Client: The target is a homolog of the co-chaperone HscB from Gammaproteobacteria, possibly just one domain of it. My starting design is a 63-residue minibinder.

Target sequence: MQVPEDYFSLFSLERRFAIDKNALAANFRALQKENHPDKVAADDEQAKLLAVQKSSLLNDAYATLKSPLARAGYLLTLQGVDVEGVSQDDLDMAVLMEQMELREKVAEAPAGEAGLAVLLPIKRDIQSRIETREQRFVANLEADDLSSAKRVFHELQFLHKLFQEIEVSEEKRLGY

Starting binder: MDPIEKKFKQIIIALVLKWMIIDKAKEQSDDSEDKKVLSEMEKILDKALFKVFKEFKKIIKKQ

Folding the sequences together gives this model.
Amino acid sequence: MQVPEDYFSLFSLERRFAIDKNALAANFRALQKENHPDKVAADDEQAKLLAVQKSSLLNDAYATLKSPLARAGYLLTLQGVDVEGVSQDDLDMAVLMEQMELREKVAEAPAGEAGLAVLLPIKRDIQSRIETREQRFVANLEADDLSSAKRVFHELQFLHKLFQEIEVSEEKRLGY
Amino acid sequence: MDPIEKKFKQIIIALVLKWMIIDKAKEQSDDSEDKKVLSEMEKILDKALFKVFKEFKKIIKKQ
């Protein structure tokens, strides 16, 4: 019984930010089908417990690698970086001010469907900022600049939160 | 950097860090009452952050 070194190896993926999403999904489904608790003898309580535990691990690993933000945080954790502990040196004031300006624009958007015309360009801007940060995150990891990679990761956290706030705001205006 | 500007920067960073902690706790909580409390704390921090941010912009504009 072999224990995989990390979540990437569990799904036969290389340890990097850019992954084959189709391979991830296919490997997850194959592993879940192979390890399904229903394939264990009904009277083997230990085998049932192990199957449930492995299924839970597979779900956690899949959820982590499927999300670009969670994947980035996991990569930092594998390098020994404490992503939960954030200090002033981990944040760039100029970037925070820019992100706060975007949050103000979202908060000031008109109520109702008229606000959708205001929110859509902001959402596109945030998606572009996310893509740029992802590229910089990869570059910092490849250069072994973990402090800069951590700083960019926290910028991504803020941008993803704002993106989610806009989506919730859009759903309310659309009646969902 | 102006000493007042530096102190506002530190306050903004501290508020952002606490906001991130509360957001994480909301994501991890399974208890609906805990989520309600965390949501109210997030609202208080968000209001404080916007107020401090507006005052900081006035200080930068004067310079």

What is the site like?

Consultant: It is mostly helical and faces the binder's first and second helices. The target presents nonpolar side chains, including Met93, Leu96, Met97, Met100 and Phe158, alongside charged ones such as Glu101, Arg103, Glu104 and Lys161. A loop contributes Val86 and Leu91. All structures and binding outcomes here are computed, with no experiment behind them.

Client: Tell me whether Phe50Trp with Phe56Ile affects how the binder binds the target.

Consultant: It doesn't appear to in the prediction, so we keep the starting design. Both edits lie in the second helix. Trp50 covers the target's Met100, Arg103 and Glu104 as phenylalanine did, and Ile56 still meets its Met97. The larger ring finds no new partner.

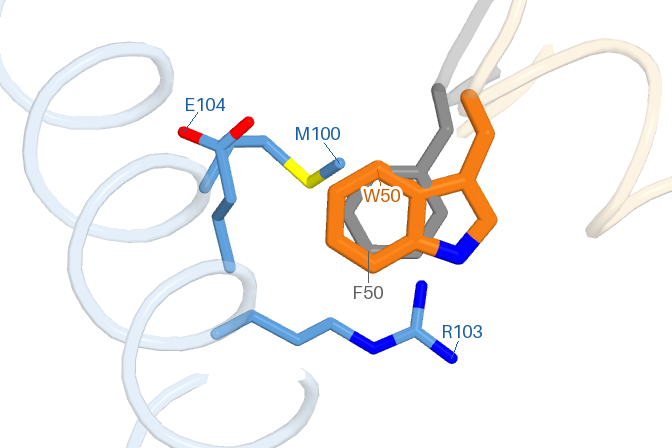
Phe50Trp beside target Met100, Arg103 and Glu104, with the old side chain gray, the new one orange and the target's residues blue. Each close-up shows one of several predicted models, with close polar atoms joined by dashes; only those that persist from model to model count as bonds in the text.

Client: How would you describe the impact of Leu49Glu with Lys57Arg on binding?

Consultant: Negative, going by the prediction, and both are dropped. In the second helix, Leu49 rests against the target's Met100, while Lys57 forms salt bridges with its Glu101 and Glu104. The mutant cannot be placed on the target with confidence, so its contacts are unknown. A charge beside nonpolar methionine is a plausible cause, but the edits aren't separated.

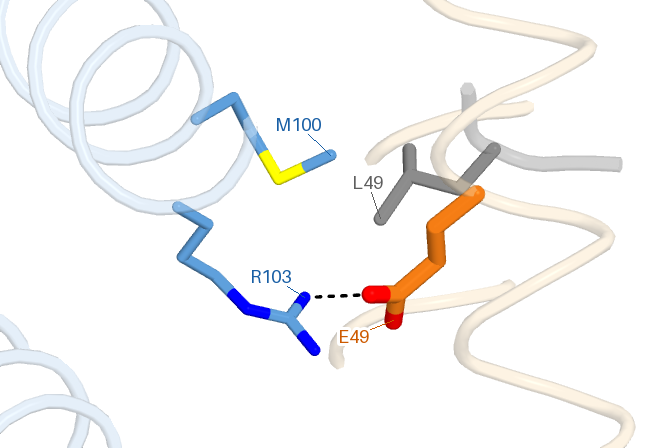
Leu49Glu with target Met100 and Arg103.

Client: Does Val16Phe make the binder–target association less stable?

Consultant: No, predicted stability is about the same, and the starting design stays. In the first helix, phenylalanine touches the target's Leu96 and Phe158, just as valine did. The binder's Lys9 gains hydrogen bonds to the target's backbone, but some packing is lost elsewhere, perhaps cancelling the gain.

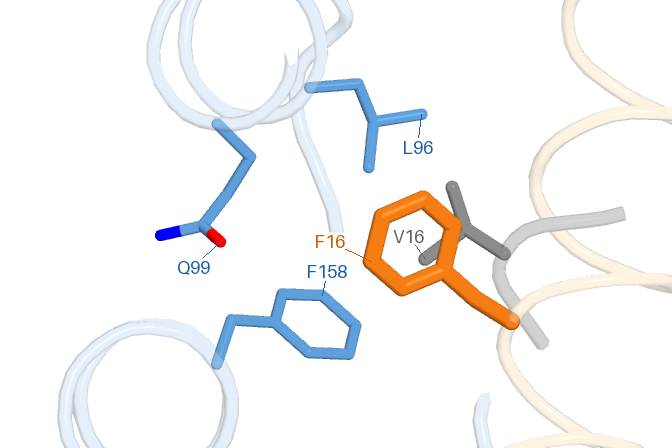
Val16Phe near target Leu96, Gln99 and Phe158.

Client: Categorise Ile12Leu: affinity-enhancing, affinity-reducing, or affinity-neutral.

Consultant: Affinity-neutral, as computed, so it isn't kept. Ile12, in the first helix, leans on the target's Met97, whereas leucine only grazes Met93 and Met97. The looser contact costs little, suggesting that this position bears little load.

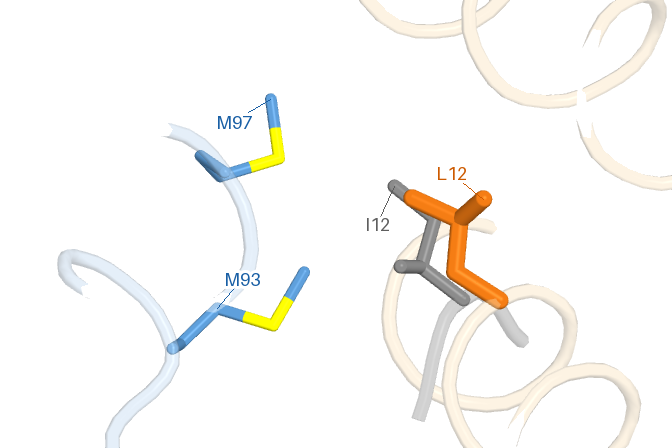
Ile12Leu beside target Met93 and Met97.

Client: Tell me whether Val16Phe together with Phe53Trp affects binding.

Consultant: It seems to: predicted binding improves, and this mutant becomes the best design so far. Phe16 now reaches the target's Gln99 and Met100 as well as Leu96 and Phe158. In the second helix, Trp53 keeps phenylalanine's contacts with the target's Met97, Met100, Glu101 and Glu104, and adds a hydrogen bond to Glu104, which its ring NH makes possible. Since Val16Phe alone is neutral, I infer that Trp53 supplies the gain, by itself or in concert with Phe16.

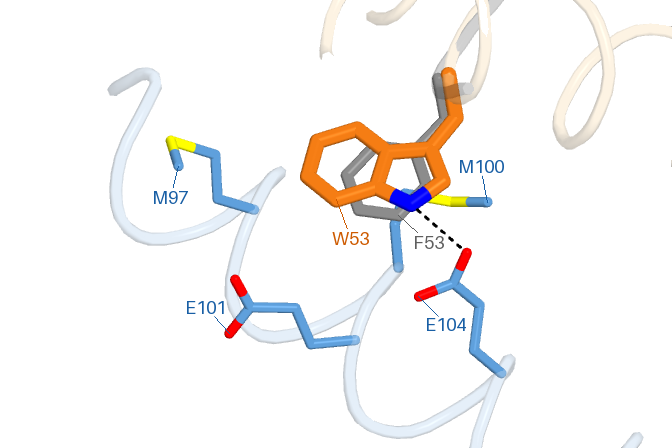
Phe53Trp among target Met97, Met100, Glu101 and Glu104.

Client: What impact does Phe56Tyr have on binding?

Consultant: Negligible, the prediction suggests, so Phe56 remains. The ring trades the target's Met93 for Met97, and the added hydroxyl makes no hydrogen bond to the target. With isoleucine also tolerated in the earlier pair, this position looks permissive.

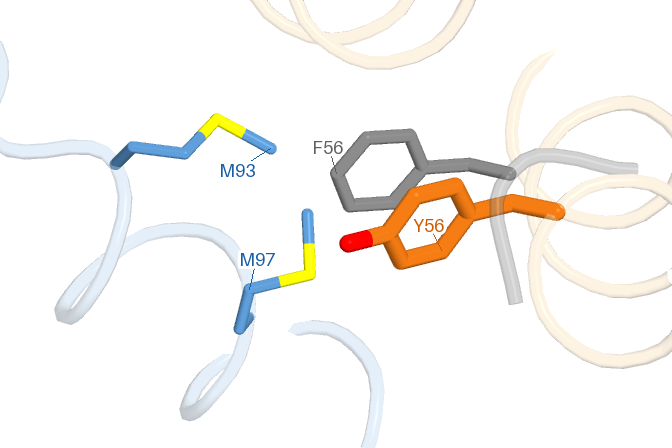
Phe56Tyr next to target Met93 and Met97.

Client: Does Phe16Asn make the association less stable?

Consultant: Yes, it is predicted to be less stable than with the best design so far, so we retain Phe16. That ring nestles among the target's Leu96, Gln99, Met100 and Phe158, while asparagine makes no lasting contact. The hydrogen bond from the binder's Trp53 also disappears. A small polar side chain probably suits this largely hydrophobic patch poorly.

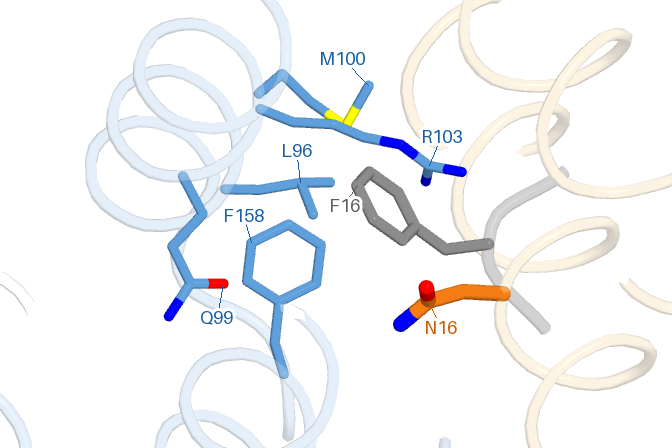
Phe16Asn with target Leu96, Gln99, Met100, Arg103 and Phe158.

Client: Categorise Glu42Asp with Phe50Tyr: does the pair enhance affinity, reduce it or leave it alone?

Consultant: It reduces predicted affinity, and neither edit is kept. Asp42, in the second helix, preserves glutamate's salt bridge to the target's Lys161 and its uneasy closeness to Glu165. Tyr50 leaves the target's Met100 and Arg103, touching Glu104 and Ala107 instead. That is the more visible change, but either edit could be responsible.

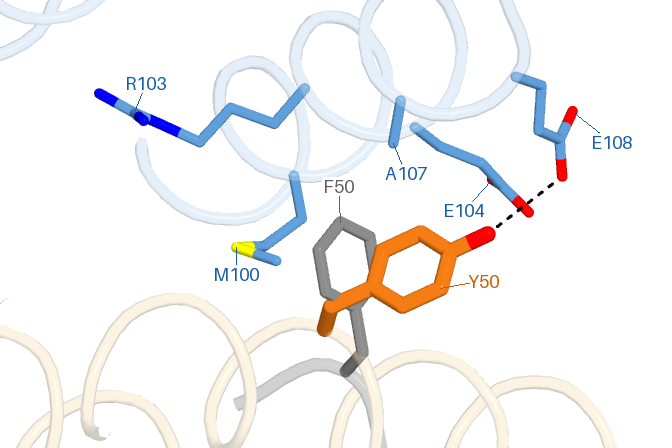
Phe50Tyr near target Met100, Arg103, Glu104 and Ala107.

Client: Tell me whether Asp23Tyr affects binding.

Consultant: It seems to: modelled binding weakens, so Asp23 stays. From the first helix, aspartate both touches the target's Lys161 and forms a salt bridge with it. Tyrosine still lies against the lysine but cannot pair with its charge. This mutant alone can't tell us whether the lost charge or the added bulk matters.

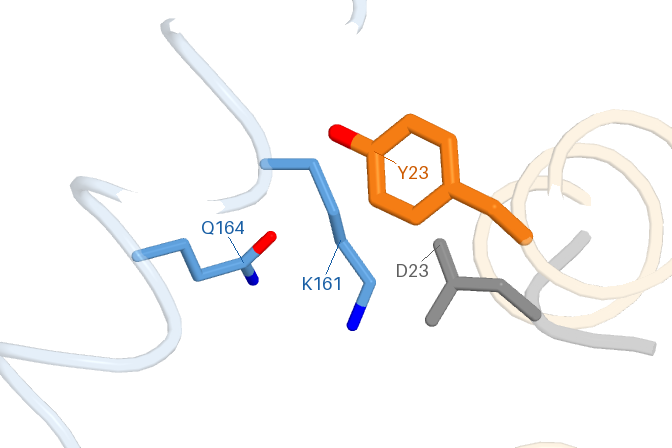
Asp23Tyr beside target Lys161 and Gln164.

Client: How would you describe the impact of Met20Trp with Gln63Asn?

Consultant: Positive, according to the prediction, and both pass into the best design so far. Met20, in the first helix, touches only the target's Phe158. Tryptophan spreads across Val86, Gln157, Phe158 and Lys161, its broad ring suiting both nonpolar residues and the carbon stems of polar ones. Residue 63, at the binder's tip, has no persistent target contact in either form. Trp20 is therefore the likelier contributor, though it isn't tried alone.

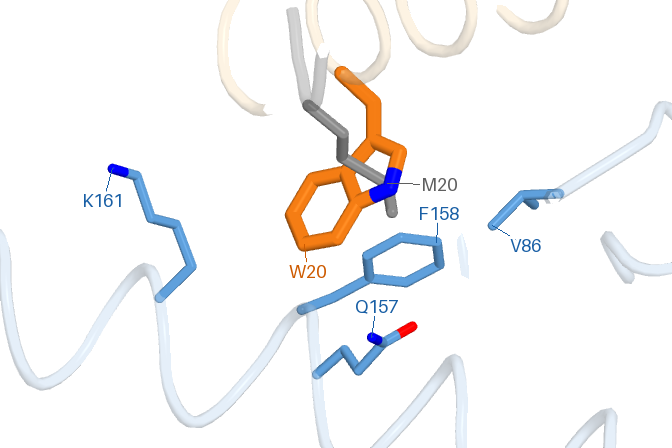
Met20Trp among target Val86, Gln157, Phe158 and Lys161.

Client: Does Lys9Gln with Trp19Phe destabilise the association?

Consultant: Yes, the computed association is less stable, and both are discarded. In the first helix, Gln9 meets the target's Met93 as lysine did, though without a charge. Trp19 lies against the target's Arg103 and Lys161, whereas phenylalanine just brushes Arg103. A large aromatic face suits such long, positive side chains, so shrinking it may hurt, but Gln9 could share the blame.

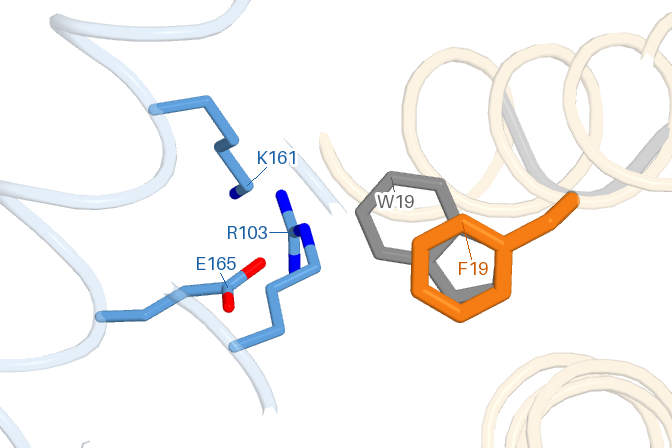
Trp19Phe with target Arg103, Lys161 and Glu165.

Client: Categorise Phe16Tyr by its effect on affinity.

Consultant: Affinity-reducing, as predicted, so phenylalanine is retained. Phe16 contacts the target's Leu96, Gln99 and Phe158. Tyrosine keeps Leu96, picks up Leu91 and His154, and hydrogen bonds to Gln99 and His154, but loses Phe158. I infer that accommodating the hydroxyl draws the ring away from better nonpolar packing. Extra hydrogen bonds need not improve a design.

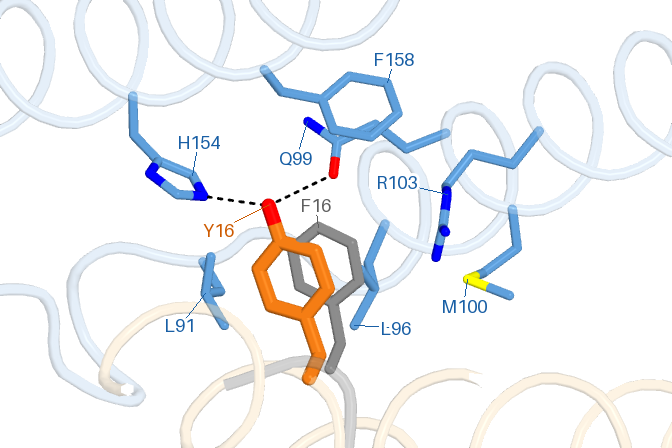
Phe16Tyr near target Leu91, Leu96, Gln99, His154 and Phe158.

Client: Tell me whether Asp23Ala affects how the binder binds.

Consultant: It seems to: predicted binding improves, making this mutant the best design so far. Alanine gives up the salt bridge and scarcely reaches the target's Lys161, while the binder's Phe16 gains contact with target Leu91, and its Phe56 with target Met93. The bridge thus looks dispensable. Since tyrosine also removes it and fares worse, a small side chain may let the surrounding interface settle better.

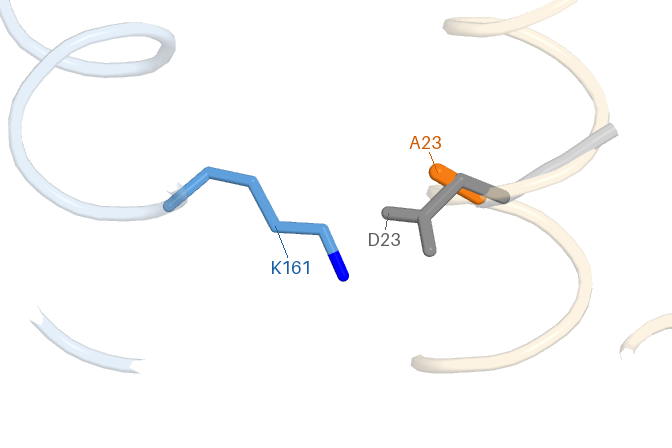
Asp23Ala beside target Lys161.

Client: How would you describe the impact of Phe16Tyr with Lys57His?

Consultant: Strongly negative in the prediction, and neither is carried forward. Tyr16 again exchanges the target's Phe158 for hydrogen bonds to Gln99 and His154. Histidine, shorter than lysine and mostly uncharged, loses the salt bridge to the target's Glu104 and only skims Glu101. The binder's Trp53 loses its bond to Glu104 too. The drop exceeds that for Phe16Tyr alone on a slightly different design, suggesting that His57 adds to the damage.

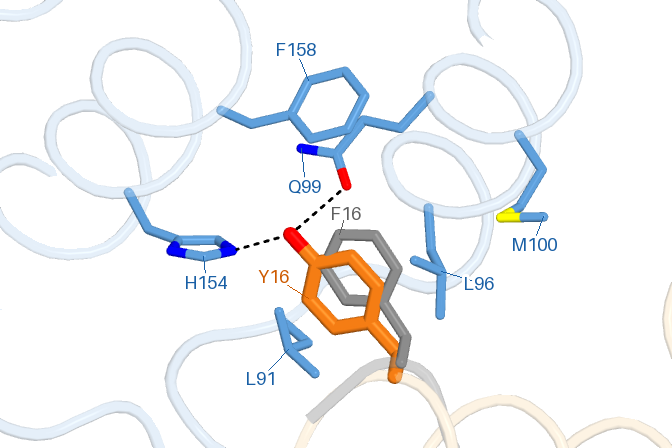
Phe16Tyr with target Leu91, Leu96, Gln99, His154 and Phe158.

Client: Does Lys9Arg make the association less stable?

Consultant: No, it is expected to become more stable, and Arg9 joins the best design so far. Arginine lies against the target's Met93 just as lysine did, so the contacts don't explain the gain. Its flat, charged end may cover methionine better, but that is conjecture.

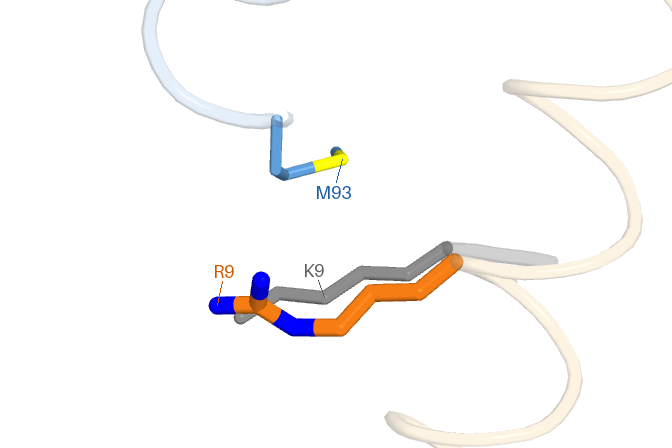
Lys9Arg next to target Met93.

Client: Categorise Phe50Leu: enhancing, reducing or neutral?

Consultant: Neutral for predicted affinity, so Phe50 stays. Leucine keeps the target's Glu104 but lets go of Met100 and Arg103, while the binder's Trp53 gains packing against Glu104. A ring seems unnecessary here. Tyr50 loses the same partners, so that loss alone is unlikely to explain the Glu42Asp and Phe50Tyr result.

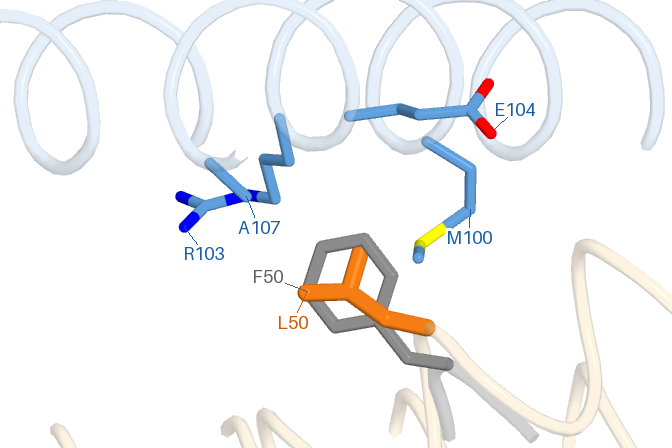
Phe50Leu near target Met100, Arg103, Glu104 and Ala107.

Client: Tell me whether Arg9Gln with Lys57Ala affects binding.

Consultant: It seems to: predicted binding weakens sharply, and both edits are dropped. Gln9 still touches the target's Met93. Ala57 loses the salt bridge to the target's Glu104 and holds no contact of its own, and the binder's Trp53 slips off target Glu101. Losing that bridge is a plausible cause, but arginine is also a favorable residue to give up, so the shares are unknown.

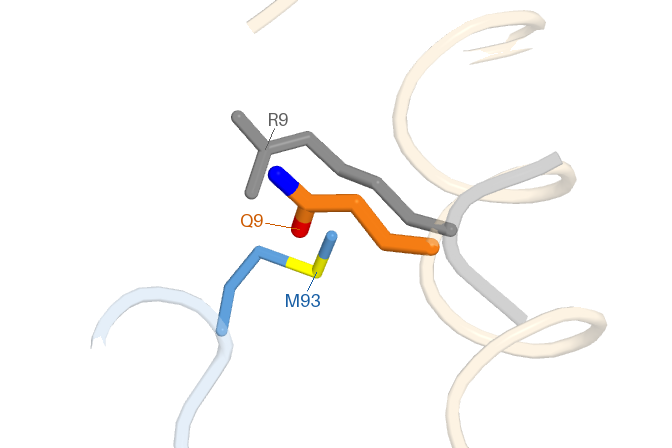
Arg9Gln beside target Met93.

Client: Which design comes out best overall?

Consultant: The one carrying Lys9Arg, Val16Phe, Met20Trp, Asp23Ala, Phe53Trp and Gln63Asn. It is predicted to bind far better than the starting design, with a confidently modelled interface.

Final binder: MDPIEKKFRQIIIALFLKWWIIAKAKEQSDDSEDKKVLSEMEKILDKALFKVWKEFKKIIKKN

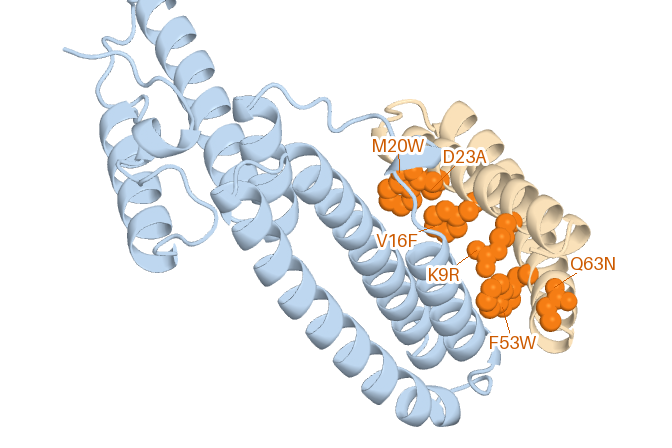
The whole final complex, with the target pale blue, the binder pale orange and the side chains that differ from the start as orange spheres.

Client: What does this target want from a binder?

Consultant: The predictions favor broad aromatic contact, with charge in selected places. On the binder's first helix, they favor Phe16 against the target's Leu91, Leu96 and Phe158, Trp20 over its Gln157, Phe158 and Lys161, and Trp19 against its Arg103 and Lys161. Position 9 does best with arginine beside target Met93, and position 23 with small alanine.

On the second helix, they favor nonpolar Leu49 against target Met100, Trp53 covering target Met97 and Met100 while hydrogen bonding to Glu104, and Lys57 pairing with that same glutamate. Binder positions 12, 50 and 56 tolerate some other hydrophobic side chains.

They argue against asparagine or tyrosine at 16 and bulky tyrosine at 23. More tentatively, since these edits come only in pairs, they also disfavor glutamine at 9, a smaller ring at 19, a negative charge at 49 and replacing the lysine at 57.